# Editing a minibinder against a SKP1-like protein

The target was a SKP1-like protein from Petrosaviidae.

Target sequence: MSPEASKKLEPPKMVVLRAYGGAEFEVDVVVASQSGTIKNMIDDGWSVESGVPLPNVEGPVLAKMVEYWKRHVEGGGEEELKEWDKGFVEREKQDLLVITMAAHYLDSQPLFELCCQAVADTIKDMAVEDVREYFGIENDFTPEEERKMRVAHSWAFQ

Starting binder sequence: MSQTEAYRELAHALLKAAAIAIIKERNISSEDRERLLAKVDELREELERLDREGVEDPRAYFEIVRKLFDIAQELEEIRAAARAR

All structures and all changes in binding were computed, and none was measured.

## Mutant 1

The edit was tyrosine 7 to tryptophan, in the binder's first helix, where the tyrosine lay against target Cys116. Predicted binding dropped sharply. The mutant could not be placed reliably on the target, perhaps because the larger ring did not fit. The starting design remained the running best.

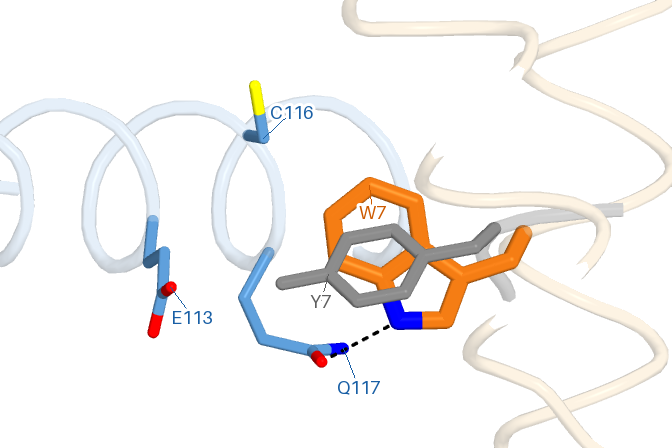
Tyrosine 7 to tryptophan near target Glu113, Cys116 and Gln117, with the old side chain gray, the new one orange and target residues blue. Each close-up shows one of several predicted models, with close polar atoms joined by dashes; a bond that most other predictions lack is treated as absent in the text.

## Mutant 2

Phenylalanine 69 to leucine, in the third helix, replaced a ring nestled among target Thr100, Met101, His104 and Phe112. Compared with the running best, it produced far looser predicted binding. No dependable complex emerged, suggesting that this site needed more than just a hydrophobic side chain.

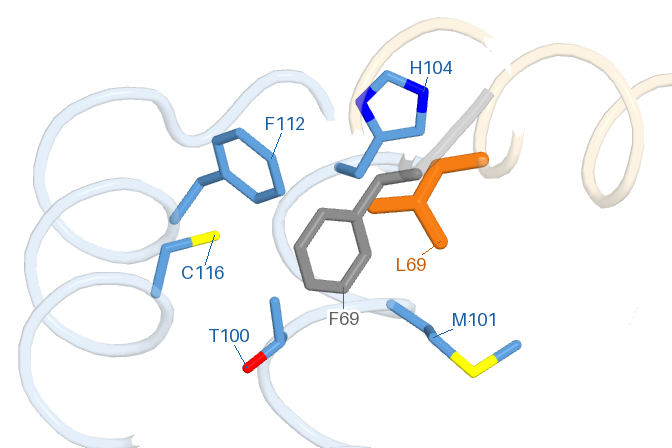
Phenylalanine 69 to leucine, beside target Thr100, Met101, His104 and Phe112.

## Mutant 3

Alanine 13 to glycine came with leucine 14 to phenylalanine. The alanine grazed target Ile123, Val131 and Phe135, and the leucine rested on Phe135. Together the edits greatly worsened modelled binding. Both positions kept their partners and binder Leu10 gained target Val119, so contacts did not explain the loss. Glycine may have destabilized the first helix.

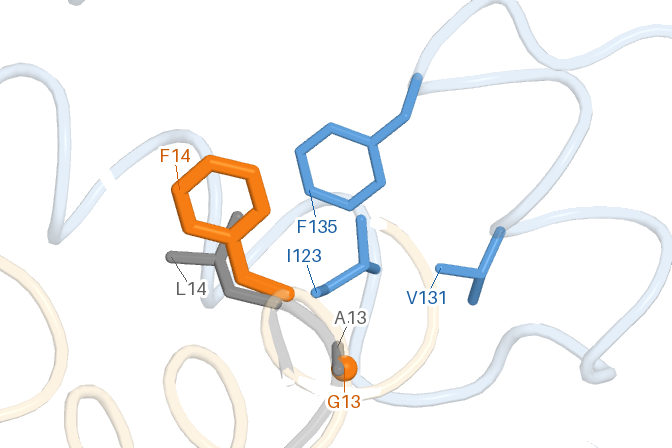
Alanine 13 to glycine and leucine 14 to phenylalanine, near target Ile123, Val131 and Phe135.

## Mutant 4

The edits were phenylalanine 62 to histidine and alanine 72 to glycine. The phenylalanine contacted target Gln109, Phe112, Glu113 and Cys116, while the alanine brushed Met101. Predicted affinity was greatly reduced. The histidine made only a hydrogen bond to target Glu113, the glycine had no lasting contact, and binder Gln73 lost its hydrogen bond to target His104. Lost packing and a more flexible third helix could both have contributed.

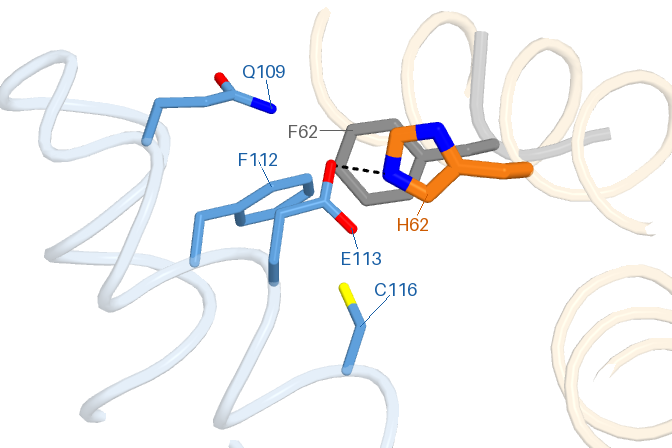
Phenylalanine 62 to histidine, with target Gln109, Phe112, Glu113 and Cys116.

## Mutant 5

Isoleucine 23 to phenylalanine was paired with alanine 72 to phenylalanine. The isoleucine, in the first helix, touched target Met149 and His153, and the alanine just reached Met101. Predicted binding came out stronger than for the running best, and both edits were kept. Binder Phe23 lay against target Phe141, Glu145, Lys148 and Met149, while binder Phe72 settled on target Met101. Binder Leu37 also gained target His153. Either ring may have helped by filling spare room.

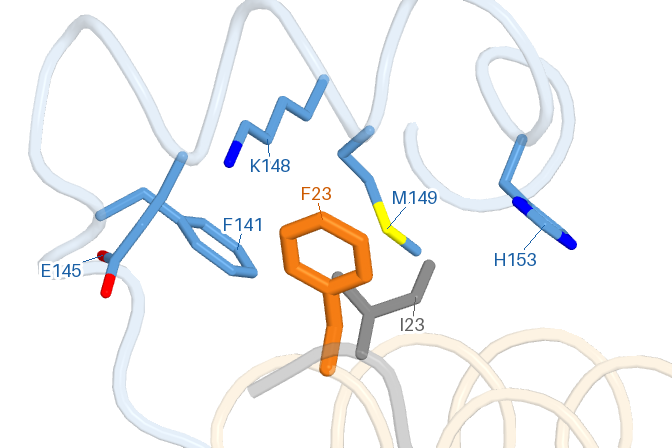
Isoleucine 23 to phenylalanine, among target Phe141, Glu145, Lys148, Met149 and His153.

## Mutant 6

This mutant combined glutamine 3 to aspartate, glutamate 63 to lysine and phenylalanine 72 to alanine. The glutamine skimmed target Gln117, the glutamate had no regular partner, and the ring covered target Met101. It was predicted to be a weaker binder than the running best. The partners stayed the same, leaving the cause unclear, though alanine probably buried less of the methionine.

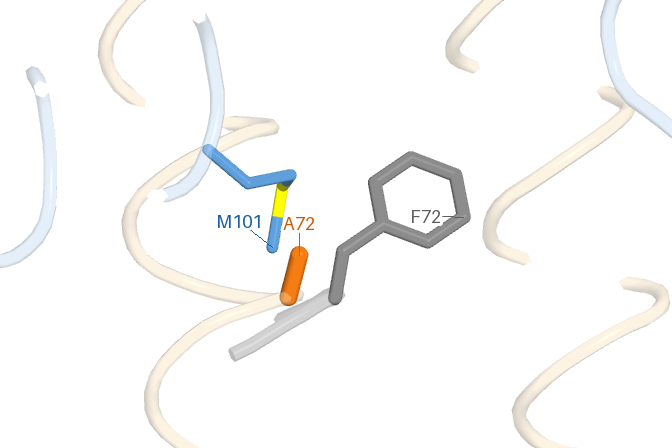
Phenylalanine 72 to alanine, beside target Met101.

## Mutant 7

Isoleucine 20 to serine accompanied phenylalanine 69 to serine. The isoleucine sat against target Ile137, Phe141 and Ala156, and the ring against Thr100, Met101, His104 and Phe112. Computed binding fell steeply, with no trustworthy placement of the binder. Small polar side chains presumably left both largely hydrophobic sites unfilled.

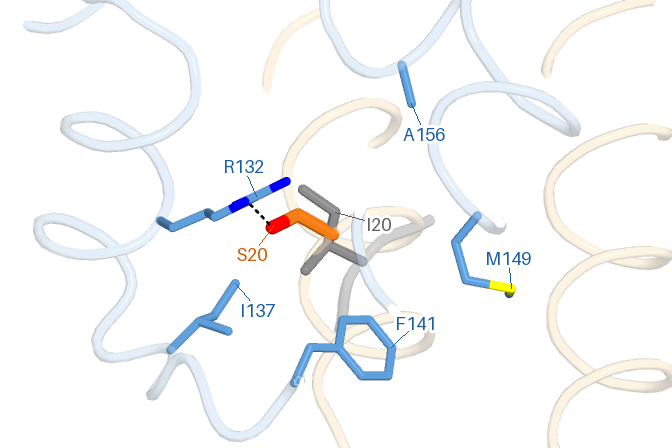
Isoleucine 20 to serine, near target Ile137, Phe141 and Ala156.

## Mutant 8

Arginine 44 to tyrosine changed a second-helix residue lying on target Trp155. It produced looser predicted binding than the running best. The tyrosine still touched that tryptophan, but binder Lys16, Ile20 and Asp70 lost packing against target Trp155, Ala156 and His104, respectively. The rigid ring may have shifted the wider interface.

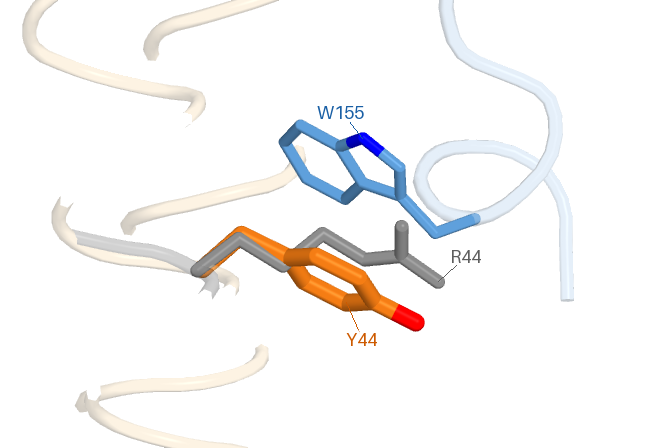
Arginine 44 to tyrosine, beside target Trp155.

## Mutant 9

Phenylalanine 69 to isoleucine altered the residue facing target Thr100, Met101, His104 and Phe112. The edit severely worsened predicted binding. Isoleucine no longer reached Thr100, and binder Arg66 lost a hydrogen bond to target Gln109. Together with the leucine result, this suggested that the site preferred an aromatic ring's reach and flat face.

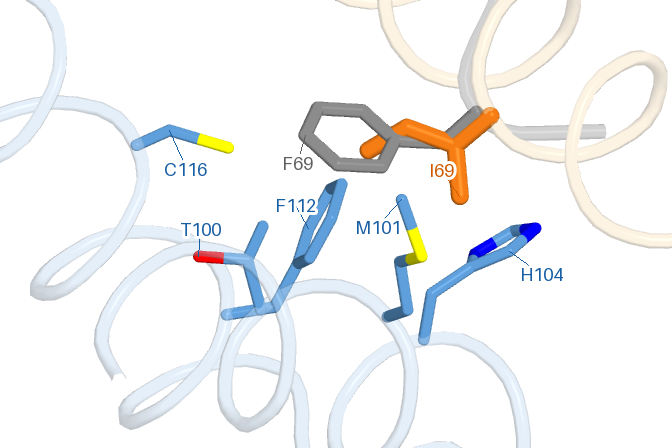
Phenylalanine 69 to isoleucine, with target Thr100, Met101, His104 and Phe112.

## Mutant 10

The edit was glutamate 9 to tyrosine, at a first-helix position with no persistent target contact. Predicted affinity improved, and the edit was carried forward. The tyrosine lay along target Ile123 and Lys124 and hydrogen-bonded to the Ile123 backbone. Its combination of ring and hydroxyl probably turned an idle position into an anchor.

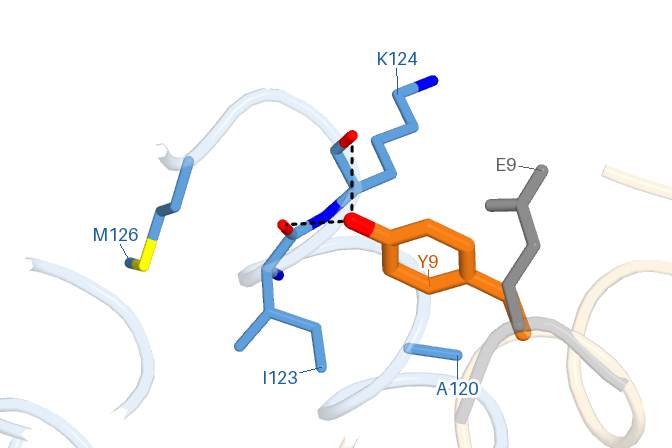
Glutamate 9 to tyrosine, near target Ile123 and Lys124.

## Mutant 11

Glutamine 73 to phenylalanine replaced a side chain that touched and hydrogen-bonded to target His104. Modelled binding came out about equal to the running best, and the edit was not kept. The ring met target Met101, His104 and Tyr105, so added packing may have just offset the lost hydrogen bond.

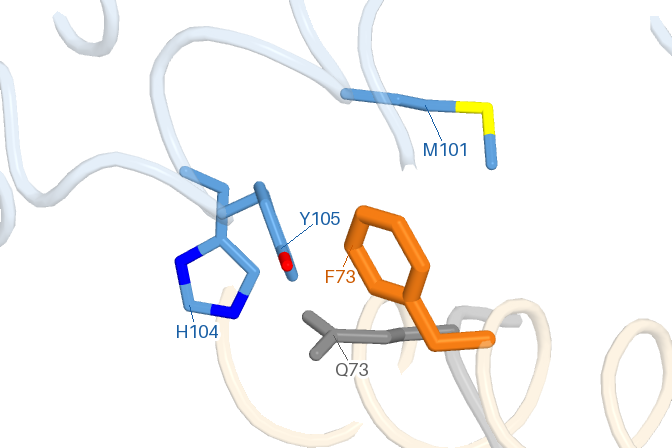
Glutamine 73 to phenylalanine, beside target Met101, His104 and Tyr105.

## Mutant 12

Alanine 6 to leucine enlarged a first-helix residue in faint contact with target Gln117 and Ala120. The mutant was predicted to bind neither more strongly nor more weakly, so the running best stood. Leucine made fuller contact with both, but hydrophobic bulk perhaps offered little on this partly polar surface.

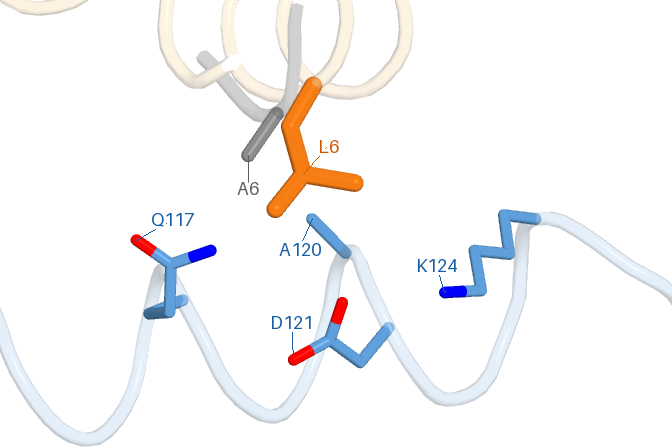
Alanine 6 to leucine, near target Gln117, Ala120 and Asp121.

## Mutant 13

The edits were tyrosine 9 to lysine, phenylalanine 23 to valine and lysine 24 to glutamate. On the target, the tyrosine held Ile123 and Lys124, the phenylalanine covered the Met149 patch, and the lysine touched Phe141 and formed a salt bridge with Asp140. Predicted binding dropped heavily. Binder Lys9 kept only the backbone hydrogen bond, Val23 met target Phe157 instead, and binder Glu24 had no stable partner. Lost packing and repulsion from target Asp140 were both plausible causes.

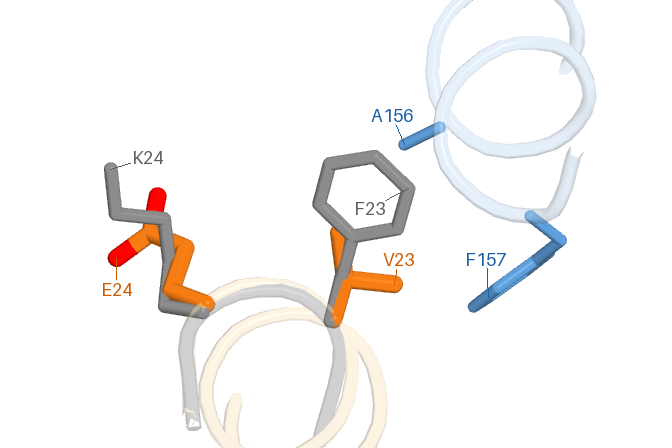
Lysine 24 to glutamate and phenylalanine 23 to valine, with the old binder laid onto the new pose near target Ala156 and Phe157.

## Mutant 14

Leucine 14 to tyrosine, alanine 19 to glutamine and phenylalanine 23 to tryptophan changed residues resting on target Phe135, Trp155 and the Met149 patch, respectively. They produced much looser predicted binding than the running best. No reliable bound arrangement was found. Each edit added bulk, so crowding was a possible reason.

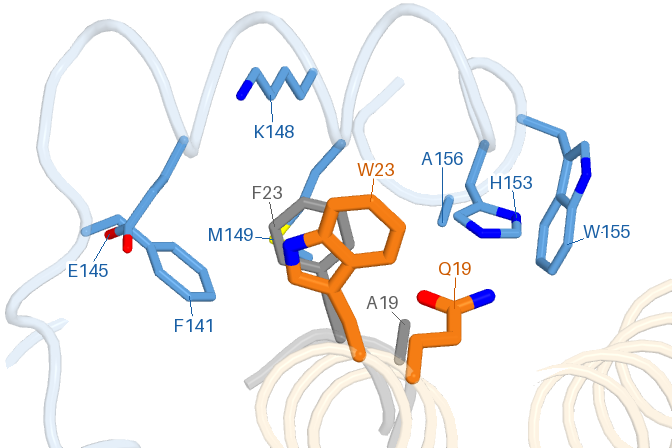
Phenylalanine 23 to tryptophan and alanine 19 to glutamine, near target Phe141, Met149 and Trp155.

## Mutant 15

Tyrosine 9 to arginine came with valine 65 to isoleucine and phenylalanine 72 to alanine. On the target, the tyrosine engaged Ile123 and Lys124, the valine grazed Cys116, and the phenylalanine covered Met101. The combination worsened computed binding. Arginine merely brushed Lys124, isoleucine lightly touched Phe112 and Cys116, and alanine still met Met101. Losing either ring could have accounted for the decline.

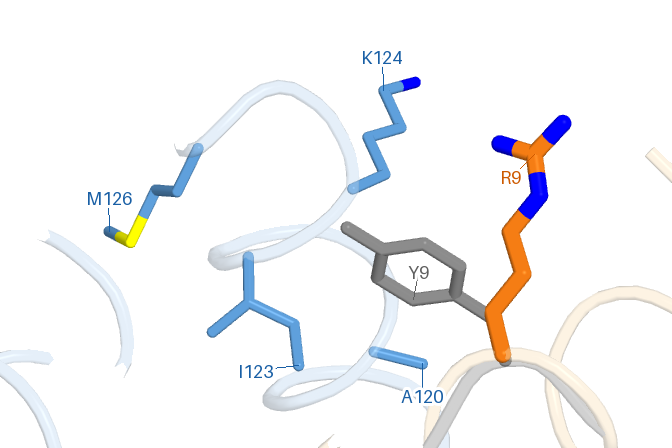
Tyrosine 9 to arginine, beside target Ile123 and Lys124.

## Mutant 16

The edits were alanine 6 to lysine, glutamate 48 to leucine and aspartate 51 to glutamate. The alanine skimmed target Gln117 and Ala120, while the two second-helix residues had no sustained target contact. Predicted affinity improved, and all three edits were kept. The lysine lay across target Gln117, Ala120 and Asp121, forming a salt bridge with the last, and binder Tyr7 gained a hydrogen bond to target Gln117. Binder positions 48 and 51 still lacked partners. The charge pair, which leucine 6 could not offer, was a likely contributor, though never tested alone.

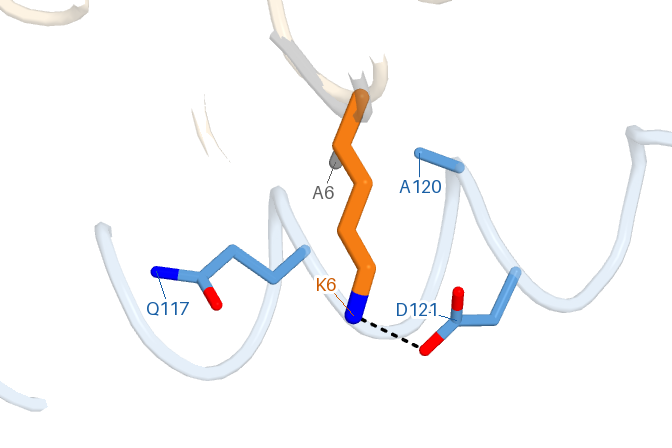
Alanine 6 to lysine, with target Gln117, Ala120 and Asp121.

## Mutant 17

This mutant combined tyrosine 9 to lysine, phenylalanine 23 to isoleucine and glutamine 73 to tyrosine. The old residues engaged target Ile123 and Lys124, the Met149 patch, and His104, respectively. Predicted binding came out far weaker than for the running best. The lysine hydrogen-bonded to the backbone of target Ile123, Lys124 and Met126, but the isoleucine retained only Met149, and the new tyrosine traded His104 for Tyr105. The extra hydrogen bonds apparently could not offset the losses.

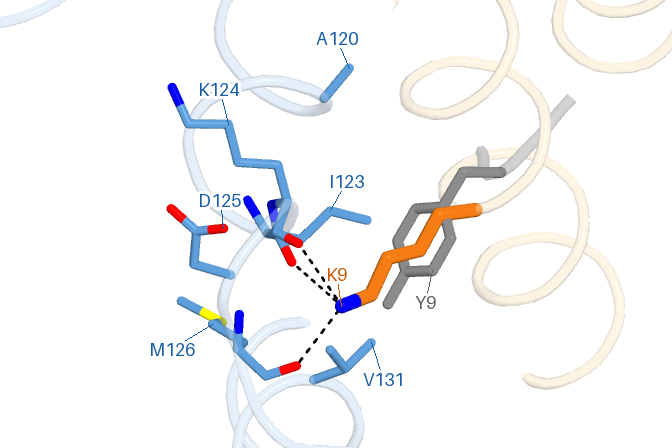
Tyrosine 9 to lysine, near target Ile123, Lys124 and Met126.

## Mutant 18

Leucine 10 to phenylalanine enlarged a first-helix residue resting on target Cys116. The mutant was predicted to be the weaker binder. The ring also reached target Val119, Ala120, Ile123 and Phe135, but binder Lys6 lost packing against target Gln117 and Asp121. The added bulk may have displaced useful neighbours.

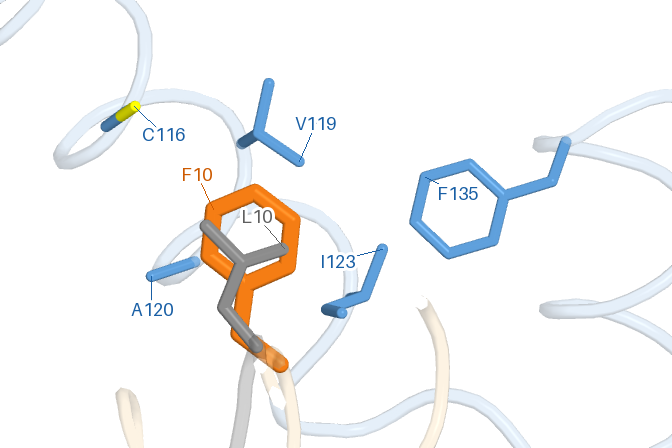
Leucine 10 to phenylalanine, among target Cys116, Val119, Ala120, Ile123 and Phe135.

## What the target wanted

Mutant 16 was the best design overall, with far stronger predicted binding than the start. It carried the new residues Lys6, Tyr9, Phe23, Leu48, Glu51 and Phe72.

Final binder sequence: MSQTEKYRYLAHALLKAAAIAIFKERNISSEDRERLLAKVDELREELLRLEREGVEDPRAYFEIVRKLFDIFQELEEIRAAARAR

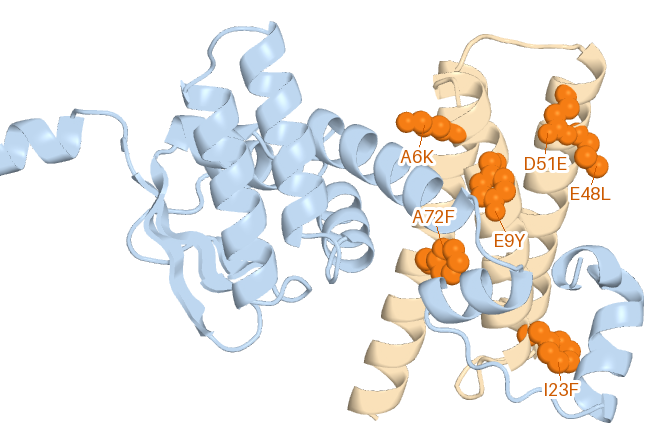
The final complex, with the target pale blue, the binder pale orange and side chains that differ from the start as orange spheres.

The predictions favored aromatic anchors on the binder's first and third helices. Single edits supported Phe69, against target Met101, His104 and Phe112, and binder Tyr9, against target Ile123 and Lys124. Combined edits pointed less firmly to binder Phe23, Phe62 and Phe72, and to hydrophobic Ile20. They also suggested a preference for positive charges at binder positions 6 and 24, opposite target Asp121 and Asp140.

The predictions disfavored aliphatic replacements for binder Phe69, as well as tryptophan at position 7, phenylalanine at 10 and tyrosine at 44. Glycine in helices and serine at hydrophobic sites also looked worth avoiding, though both appeared only in combined edits. Touching more of the target was not enough, since new contacts seemed to help only when the existing anchors stayed in place.